# Nanobody variants against a DUF4258 domain-containing protein

The target was a DUF4258 domain-containing protein from Thermococcaceae, possibly a single domain of it: MLLTRHARERLIKRLAKRRSSERVYRALWDFLDRSKKLMINDEVVIFTDGRKSLVCVKLPCERLPLEEIRTRVRGISEPYECVFPDGKLGKTTVPSKFLEMIPDGIYCFYLNREKRSLYVGSESPLLAVTLRPAKRWERDS

The starting nanobody, numbered sequentially along its chain, was: QLQLVESGGGLVQAGGSMRLSCAASRNIEIFLMGWHRQAPGKQRELVAKIVEDVTTYADSVKGRFTISRDNTKNTVYLQMNSLKVEDTAVYYCAALDLNDFETYWGQGTQVTVSS

The two are predicted to dock like this:
């Protein structure tokens, strides 16, 4: 899962209480682990623990062989916010090194060079947009 | 309950540039905003979408079109560069409300690219 700036600030304030990417993503994983997933439509997914809801939108991905993904990320030397299939996530300047530990196969690949975001996973990436109090119908569904 | 009004369309020569605007009747901060287009005899297709500062583009417009927004003006823009005849279409602004999940459409603006 990738984060907008707004969603990151909400996670810091409401859950992590810390600004580091490790603490933010740990808080995110703990929240997701206790949450149920609500499929709203083709664009929107919500995760809720009954008290808070994380509103996410689907991002497109390109399904590529891992060898091609390694080629696409070769030469990255700036910090990227990365999400990998093995559960590793956070900032790195060497995403190609993390891809060496991933089994060969076809993955969903998303790269945003402007935002310096990388996603490699089995399913299409989700972008968290906001964290808010759960609505009644979200608790009860 | 959300009104969207597109402007900035017109006639332009191939290789030219044009900027479309979409004025919203209220704050759009929590909306997934987008531009779609429909060419004669074709289905409506996504051109670009934006939520906060995260953008997505159709492959046919990548590197040529830029979506942006100004929340203080409740306005979304589409900057179109290196225009081609195949970019000729009616361009529609769309908004998906992330609170009630309703989609709102503008009336459209015509863009015509001549060779």
């Amino acid at each position: 899962m990738l984060l907008t700036r707004h969603a990151r600030e909400r996670l810091i304030k409401r859950l992590a209480k810390r600004r580091s990417s490790e603490r933010v993503y740990r808080a995110l994983w703990d929240f997701l682990d206790r949450s149920k997933k609500l499929m709203i439509n083709d664009e929107v997914v919500i995760f809720t623990d009954g008290r808070k809801s994380l509103v996410c939108v689907k991002l497109p991905c390109e399904r590529l062989p891992l060898e091609e993904i390694r080629t696409r990320v070769r030469g990255i030397s700036e910090p990227y916010e990365c999400v990998f299939p093995d559960g590793k996530l956070g900032k790195t300047t060497v995403p190609s090194k993390f891809l060496e530990m991933i089994p060969d196969g076809i993955y969903c690949f998303y790269l945003n060079r402007e935002k310096r975001s990388l996603y490699v996973g089995s399913e299409s990436p989700l972008l968290a947009v906001t964290l808010r109090p759960a609505k009644r119908w979200e608790r009860d569904s | 309950q959300l009104q969207l009004v597109e402007s900035g369309g017109g006639l332009v020569q191939a290789g030219g540039s044009m900027r479309l605007s979409c004025a919203a009747s209220r704050n759009i901060e929590i909306f997934l905003m987008g531009w779609h287009r429909q060419a004669p005899g074709k289905q409506r297709e996504l051109v670009a979408k934006i939520v906060e500062d995260v953008t997505t583009y159709a492959d046919s417009v990548k590197g040529r079109f830029t979506i942006s927004r100004d929340n203080t003006k409740n306005t979304v823009y589409l900057q179109m560069n290196s225009l081609k005849v195949e970019d000729t279409a009616v361009y529609y602004c769309a908004a998906l409300d992330l609170n009630d999940f309703e989609t709102y459409w503008g009336q459209g603006t015509q863009v015509t690219v001549s060779s």

All structures were computed, and every effect on binding was a judgment drawn from the predicted interface rather than a measurement.

## Trial 1: V54Q

Introduced into the starting binder, V54Q was a predicted setback for binding. Val54, in CDR2, had rested against target Leu127, whereas the glutamine variant could not be placed reliably. A polar amide probably suited that nonpolar neighbor poorly. The starting design remained the baseline.

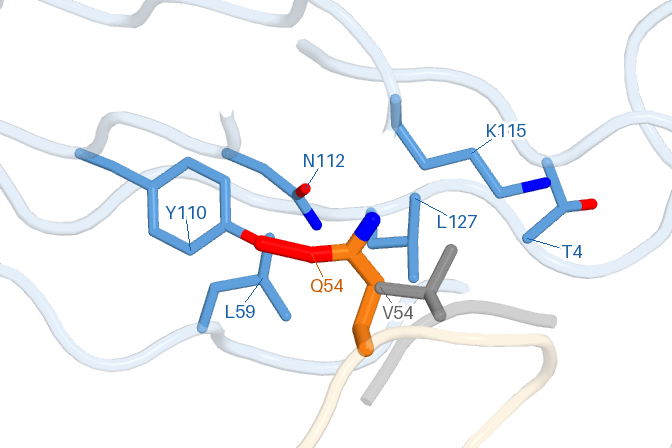
V54Q near target Tyr110, Lys115 and Leu127, with the old side chain gray, the new one orange and target residues blue. Dashes in these pictures mark polar contacts in a single prediction; the text counts only contacts that most of the models share.

## Trial 2: I30L

With I30L, the binder was predicted to bind far more readily. Ile30 in CDR1 had lacked a stable partner, but leucine lay against target His6. Binder Leu32 also gained contact with target Glu43, and binder Asn99 formed backbone and side-chain hydrogen bonds to target Lys135. Moving the side-chain branch outward may have helped the loops settle. This variant became the baseline.

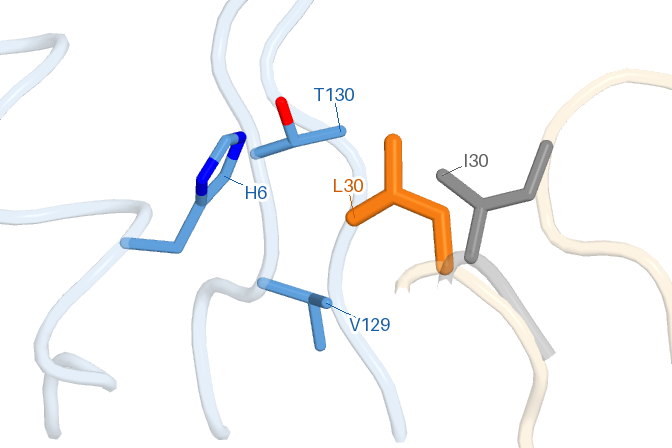
I30L near target His6, Val129 and Thr130.

## Trial 3: L98I

Taken on its own, L98I appeared to disfavor predicted binding strongly. This CDR3 residue kept target Val129 but exchanged target Val57 for Val55, and binder Asn99 lost a hydrogen bond to target Lys135. Since the two side chains are isomers, shape was the likely cause. The baseline kept Leu98.

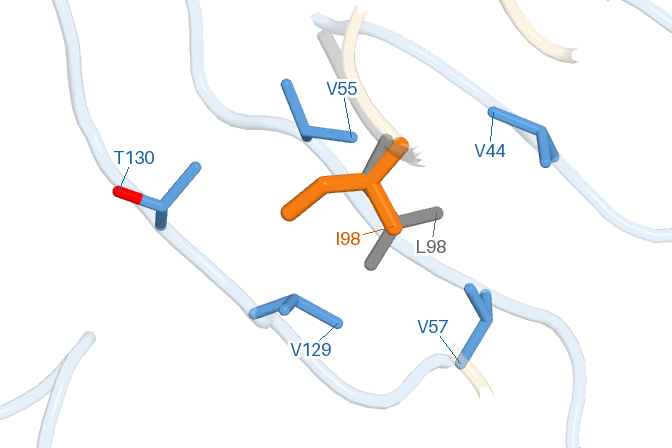
L98I among target Val44, Val55, Val57 and Val129.

## Trial 4: V51L

V51L was a large setback for modelled binding and was dropped. Val51 in CDR2 had touched target Val129, and leucine reached Val57 as well, but its neighbors shifted. Binder Val54 traded target Leu127 for Leu59, and binder Asp53 approached the like charge of target Glu114. Binder Glu52 gained a salt bridge to target Lys115 but lost its bond to the His6 backbone, while binder Leu32 left target Glu43. The extra bulk seemed to displace the loop.

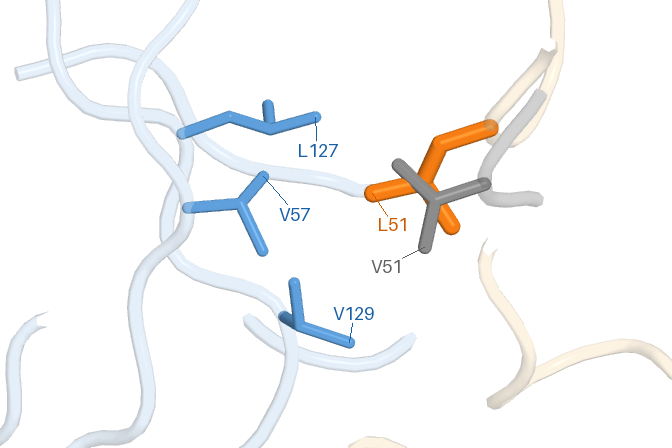
V51L beside target Val57, Leu127 and Val129.

## Trial 5: E52Y

Carrying E52Y, the binder was expected to bind much less readily. Glu52 in CDR2 had lain against target Thr4 and hydrogen-bonded to the backbone of Arg5 and His6. Tyrosine kept Thr4 and replaced those bonds with contacts to target Leu127 and Val129. Binder Leu32 and Leu98 parted from target Glu43 and Val57, respectively, suggesting that the ring fitted only by shifting the binder. The baseline stood.

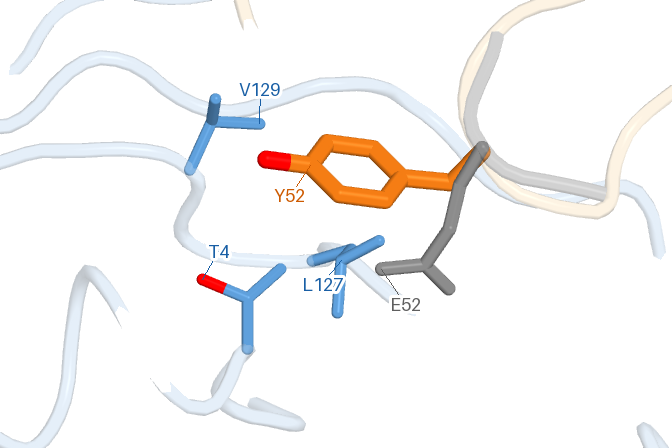
E52Y near target Thr4, Leu127 and Val129, with the old binder superimposed on the new pose.

## Trial 6: L30Q

In isolation, L30Q appeared to disfavor computed binding. Glutamine gave up the contact with target His6 and found no lasting substitute, while target Val57 passed from binder Leu98 to Leu32. The position seemed to need leucine's nonpolar character as well as its shape, and Leu30 stayed.

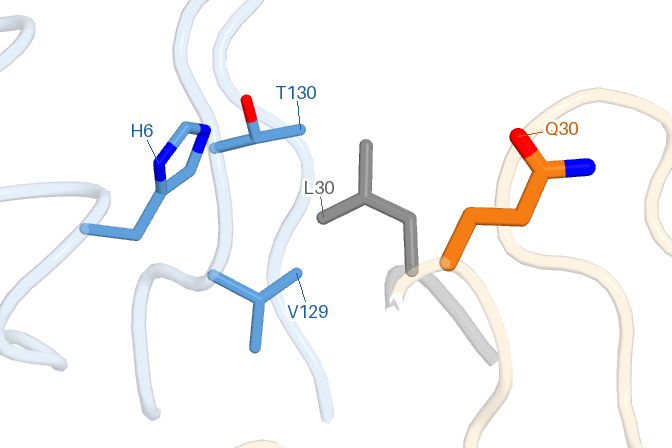
L30Q near target His6, Val129 and Thr130.

## Trial 7: E29R

Introduced into CDR1, E29R was a predicted setback. Glutamate had made no persistent contact, whereas arginine hydrogen-bonded to target His6. The contacts did not explain the decline, and the change was not kept.

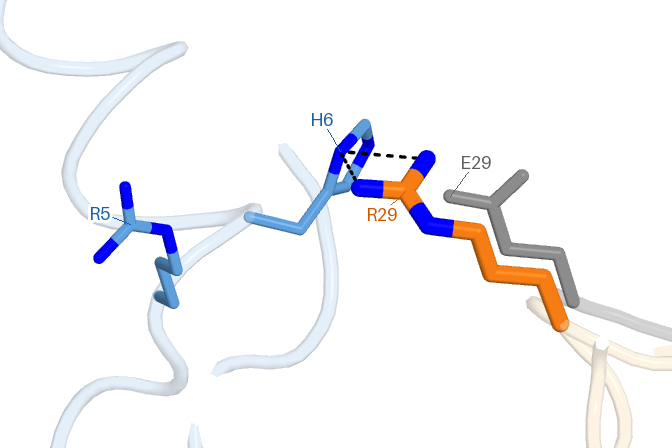
E29R beside target Arg5 and His6.

## Trial 8: L96V

With L96V, the binder was modelled as binding far less readily. Leu96 in CDR3 had leaned on target Glu43, which the shorter valine apparently could not reach. Binder Leu32 also lost Glu43, binder Thr56 left target Pro60, and binder Asn99 lost its backbone hydrogen bond to target Lys135. Leu96, which was retained, may therefore have steadied much of the interface.

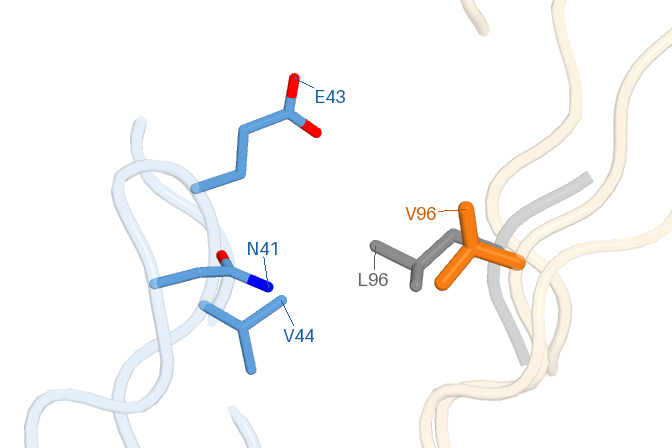
L96V near target Asn41, Glu43 and Val44.

## Trial 9: E52L

By itself, E52L appeared to favor predicted binding. Leucine gave up glutamate's hydrogen bonds to the target backbone at Arg5 and His6, but nestled against target Thr4, His6 and Val129. Unlike tyrosine, it cost no contacts elsewhere, so a medium-sized nonpolar group probably matched the space best. The change joined I30L in the baseline.

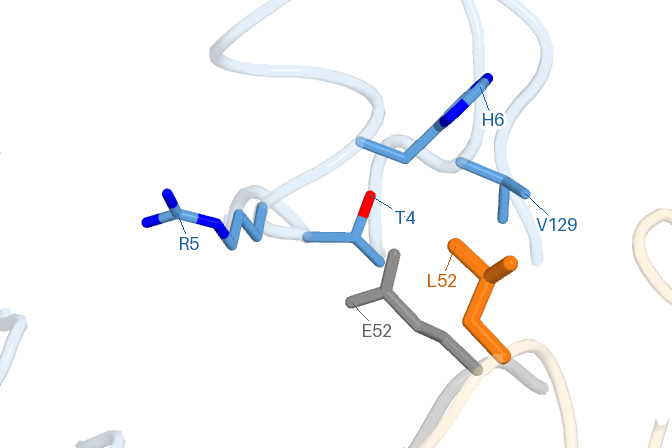
E52L among target Thr4, Arg5, His6 and Val129.

## Trial 10: V54W

Added to this baseline, V54W was a predicted improvement and was carried forward. Valine had met only target Leu127, whereas tryptophan also covered target Leu2, Thr4, Tyr110, Lys115 and Ser117. The broad indole ring plausibly filled a recess that valine had left largely empty.

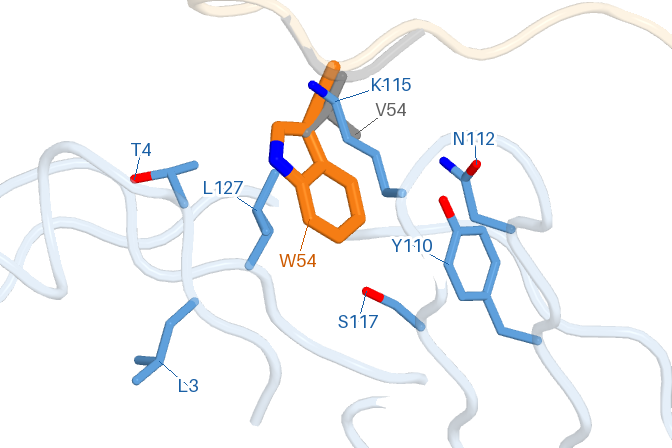
V54W among target Thr4, Tyr110, Lys115, Ser117 and Leu127.

## Trial 11: D53F

Bearing D53F, the binder was predicted to bind much less readily. Asp53 in CDR2 had held target Lys115 through a salt bridge, a backbone hydrogen bond and close packing. Phenylalanine only grazed that lysine, so charge pairing probably anchored this part of the loop. Asp53 stayed.

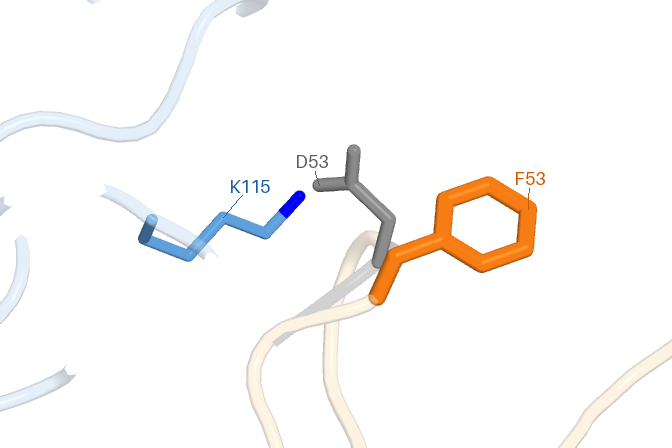
D53F beside target Lys115.

## Trial 12: W54Y

Taken alone, W54Y appeared to disfavor modelled binding. Tyrosine kept target Thr4, Lys115 and Leu127 and added a hydrogen bond to the Leu3 backbone, but lost Leu2, Tyr110 and Ser117. Binder Leu98 also slipped from target Val55. The new bond seemingly could not offset the smaller ring, and the baseline kept tryptophan.

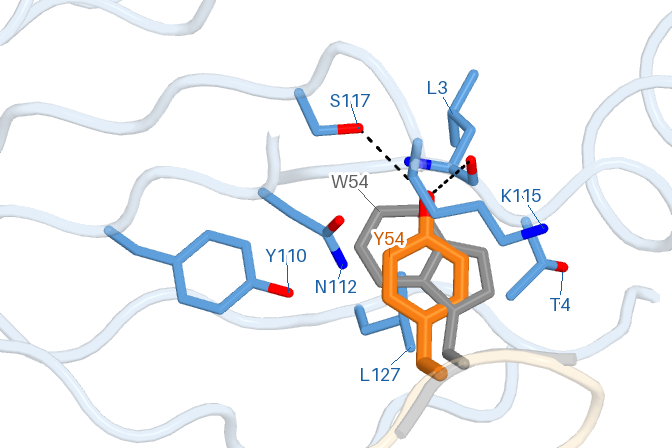
W54Y among target Leu3, Thr4, Tyr110, Lys115 and Leu127.

## Trial 13: N99E

Introduced into CDR3, N99E was a roughly neutral change for predicted binding. The backbone hydrogen bond to target Lys135 persisted, and the side-chain hydrogen bond became a salt bridge. The cost of drawing a charge out of water may have cancelled the added attraction. Asn99 was retained.

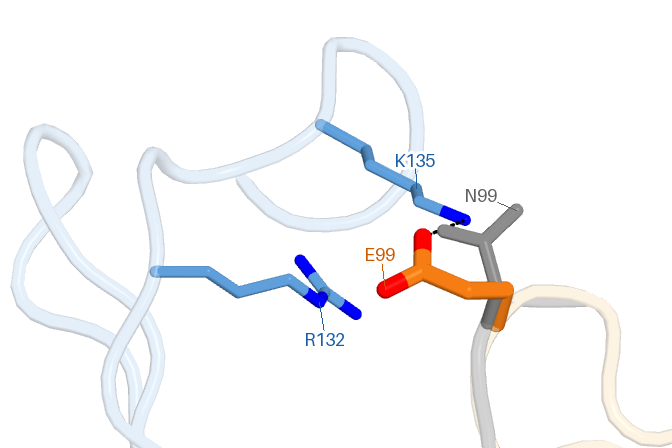
N99E near target Arg132 and Lys135.

## Trial 14: V51L

With V51L, now alongside Leu52 and Trp54, the binder was expected to bind less readily. Leucine again touched target Val57 in addition to Val129, but binder Leu52 lost Val129 and binder Leu98 lost target Val55. The penalty was milder than before, though crowding remained the likely cause. Val51 stayed.

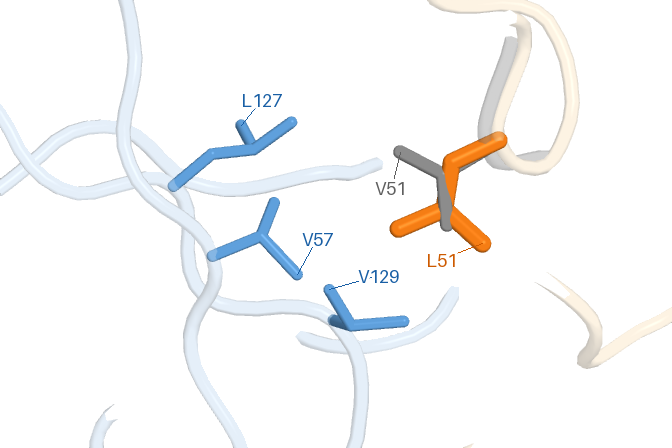
V51L beside target Val57, Leu127 and Val129.

## Trial 15: F101I

On its own, F101I appeared about neutral for computed binding. Phe101 in CDR3 had contacted target Ile40, Val44, Ile46 and Trp137. Isoleucine kept only Ile40 and Trp137, and binder Asn99 lost a hydrogen bond to target Lys135. The remaining nonpolar contacts may have sufficed, but the baseline was unchanged.

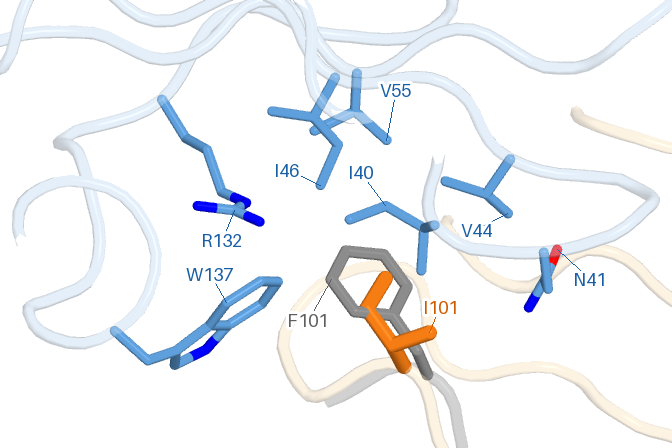
F101I among target Ile40, Val44, Ile46 and Trp137.

## Trial 16: W54L

W54L was a large predicted setback and was discarded. Of tryptophan's partners, leucine retained only target Leu127. Binder Leu32, Leu52 and Leu98 also lost target Glu43, His6 and Val55, respectively. Nonpolar character apparently could not substitute for the ring's breadth.

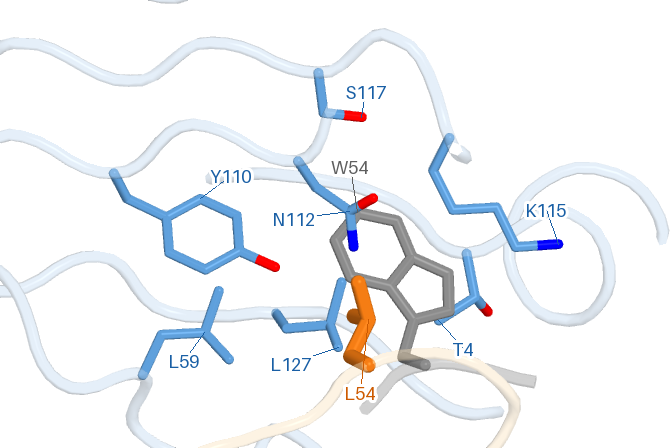
W54L among target Thr4, Tyr110, Lys115, Ser117 and Leu127.

## Trial 17: V51F

Given V51F, the binder was predicted to bind far less readily. Valine had sat against target Val129, whereas the phenylalanine variant yielded no dependable binding arrangement. Together with the leucine results, this suggested little spare room at the position. The baseline stood.

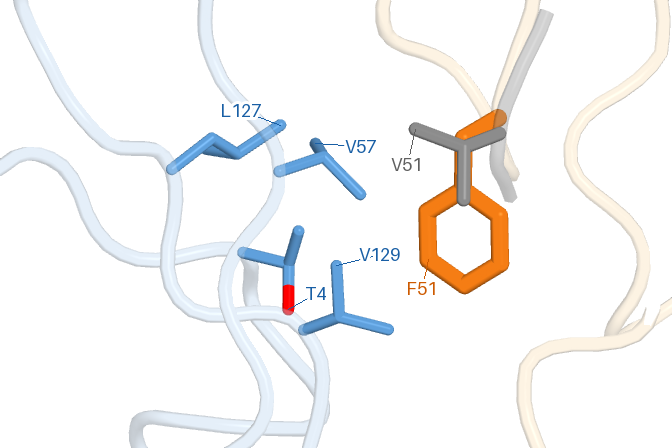
V51F near target Thr4, Val57, Leu127 and Val129.

## The best design: I30L/E52L/V54W

The best design overall combined I30L/E52L/V54W. Its interface was modelled with confidence, and its predicted binding was far better than that of the start.

Its sequence was: QLQLVESGGGLVQAGGSMRLSCAASRNIELFLMGWHRQAPGKQRELVAKIVLDWTTYADSVKGRFTISRDNTKNTVYLQMNSLKVEDTAVYYCAALDLNDFETYWGQGTQVTVSS

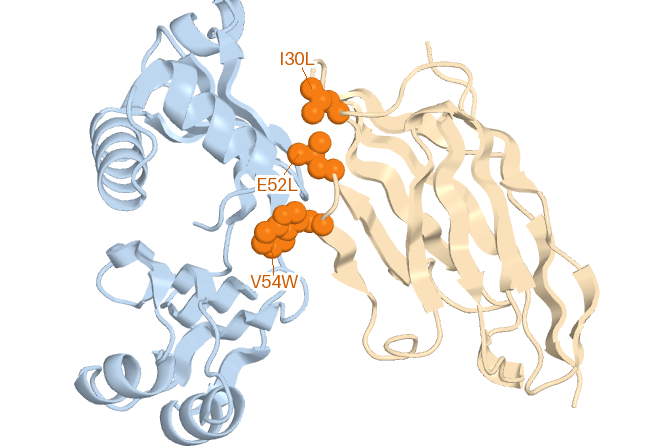
The whole final complex, with the target pale blue, the binder pale orange and the I30L/E52L/V54W side chains as orange spheres.

## What the target wanted from a binder

The predictions favored closely fitted nonpolar side chains supported by charge pairs. In CDR2, this meant a small Val51 against target Val129, a medium-sized Leu52 by target Thr4 and His6, an acidic Asp53 at target Lys115, and a broad Trp54 reaching target Tyr110 and Leu127. Binder Lys49, salt-bridged to target Glu43, and binder Thr56, against target Pro60, also formed part of the interface but were never varied.

In CDR3, the predictions favored Leu96, which ended up against target Val44, and Leu98, over target Val55, Val57 and Val129. Binder position 99 accepted asparagine or glutamate opposite target Lys135, and position 101 accepted phenylalanine or isoleucine. In CDR1, leucine was preferred at position 30, although its contact with target His6 did not persist in the final model.

The binder changes to avoid, by these predictions, were extra bulk at 51, tyrosine at 52, phenylalanine at 53, smaller side chains at 54, β-branched residues at 96 or 98, glutamine at 30 and arginine at 29. A new local contact was no assurance of better predicted binding, especially when it cost contacts elsewhere.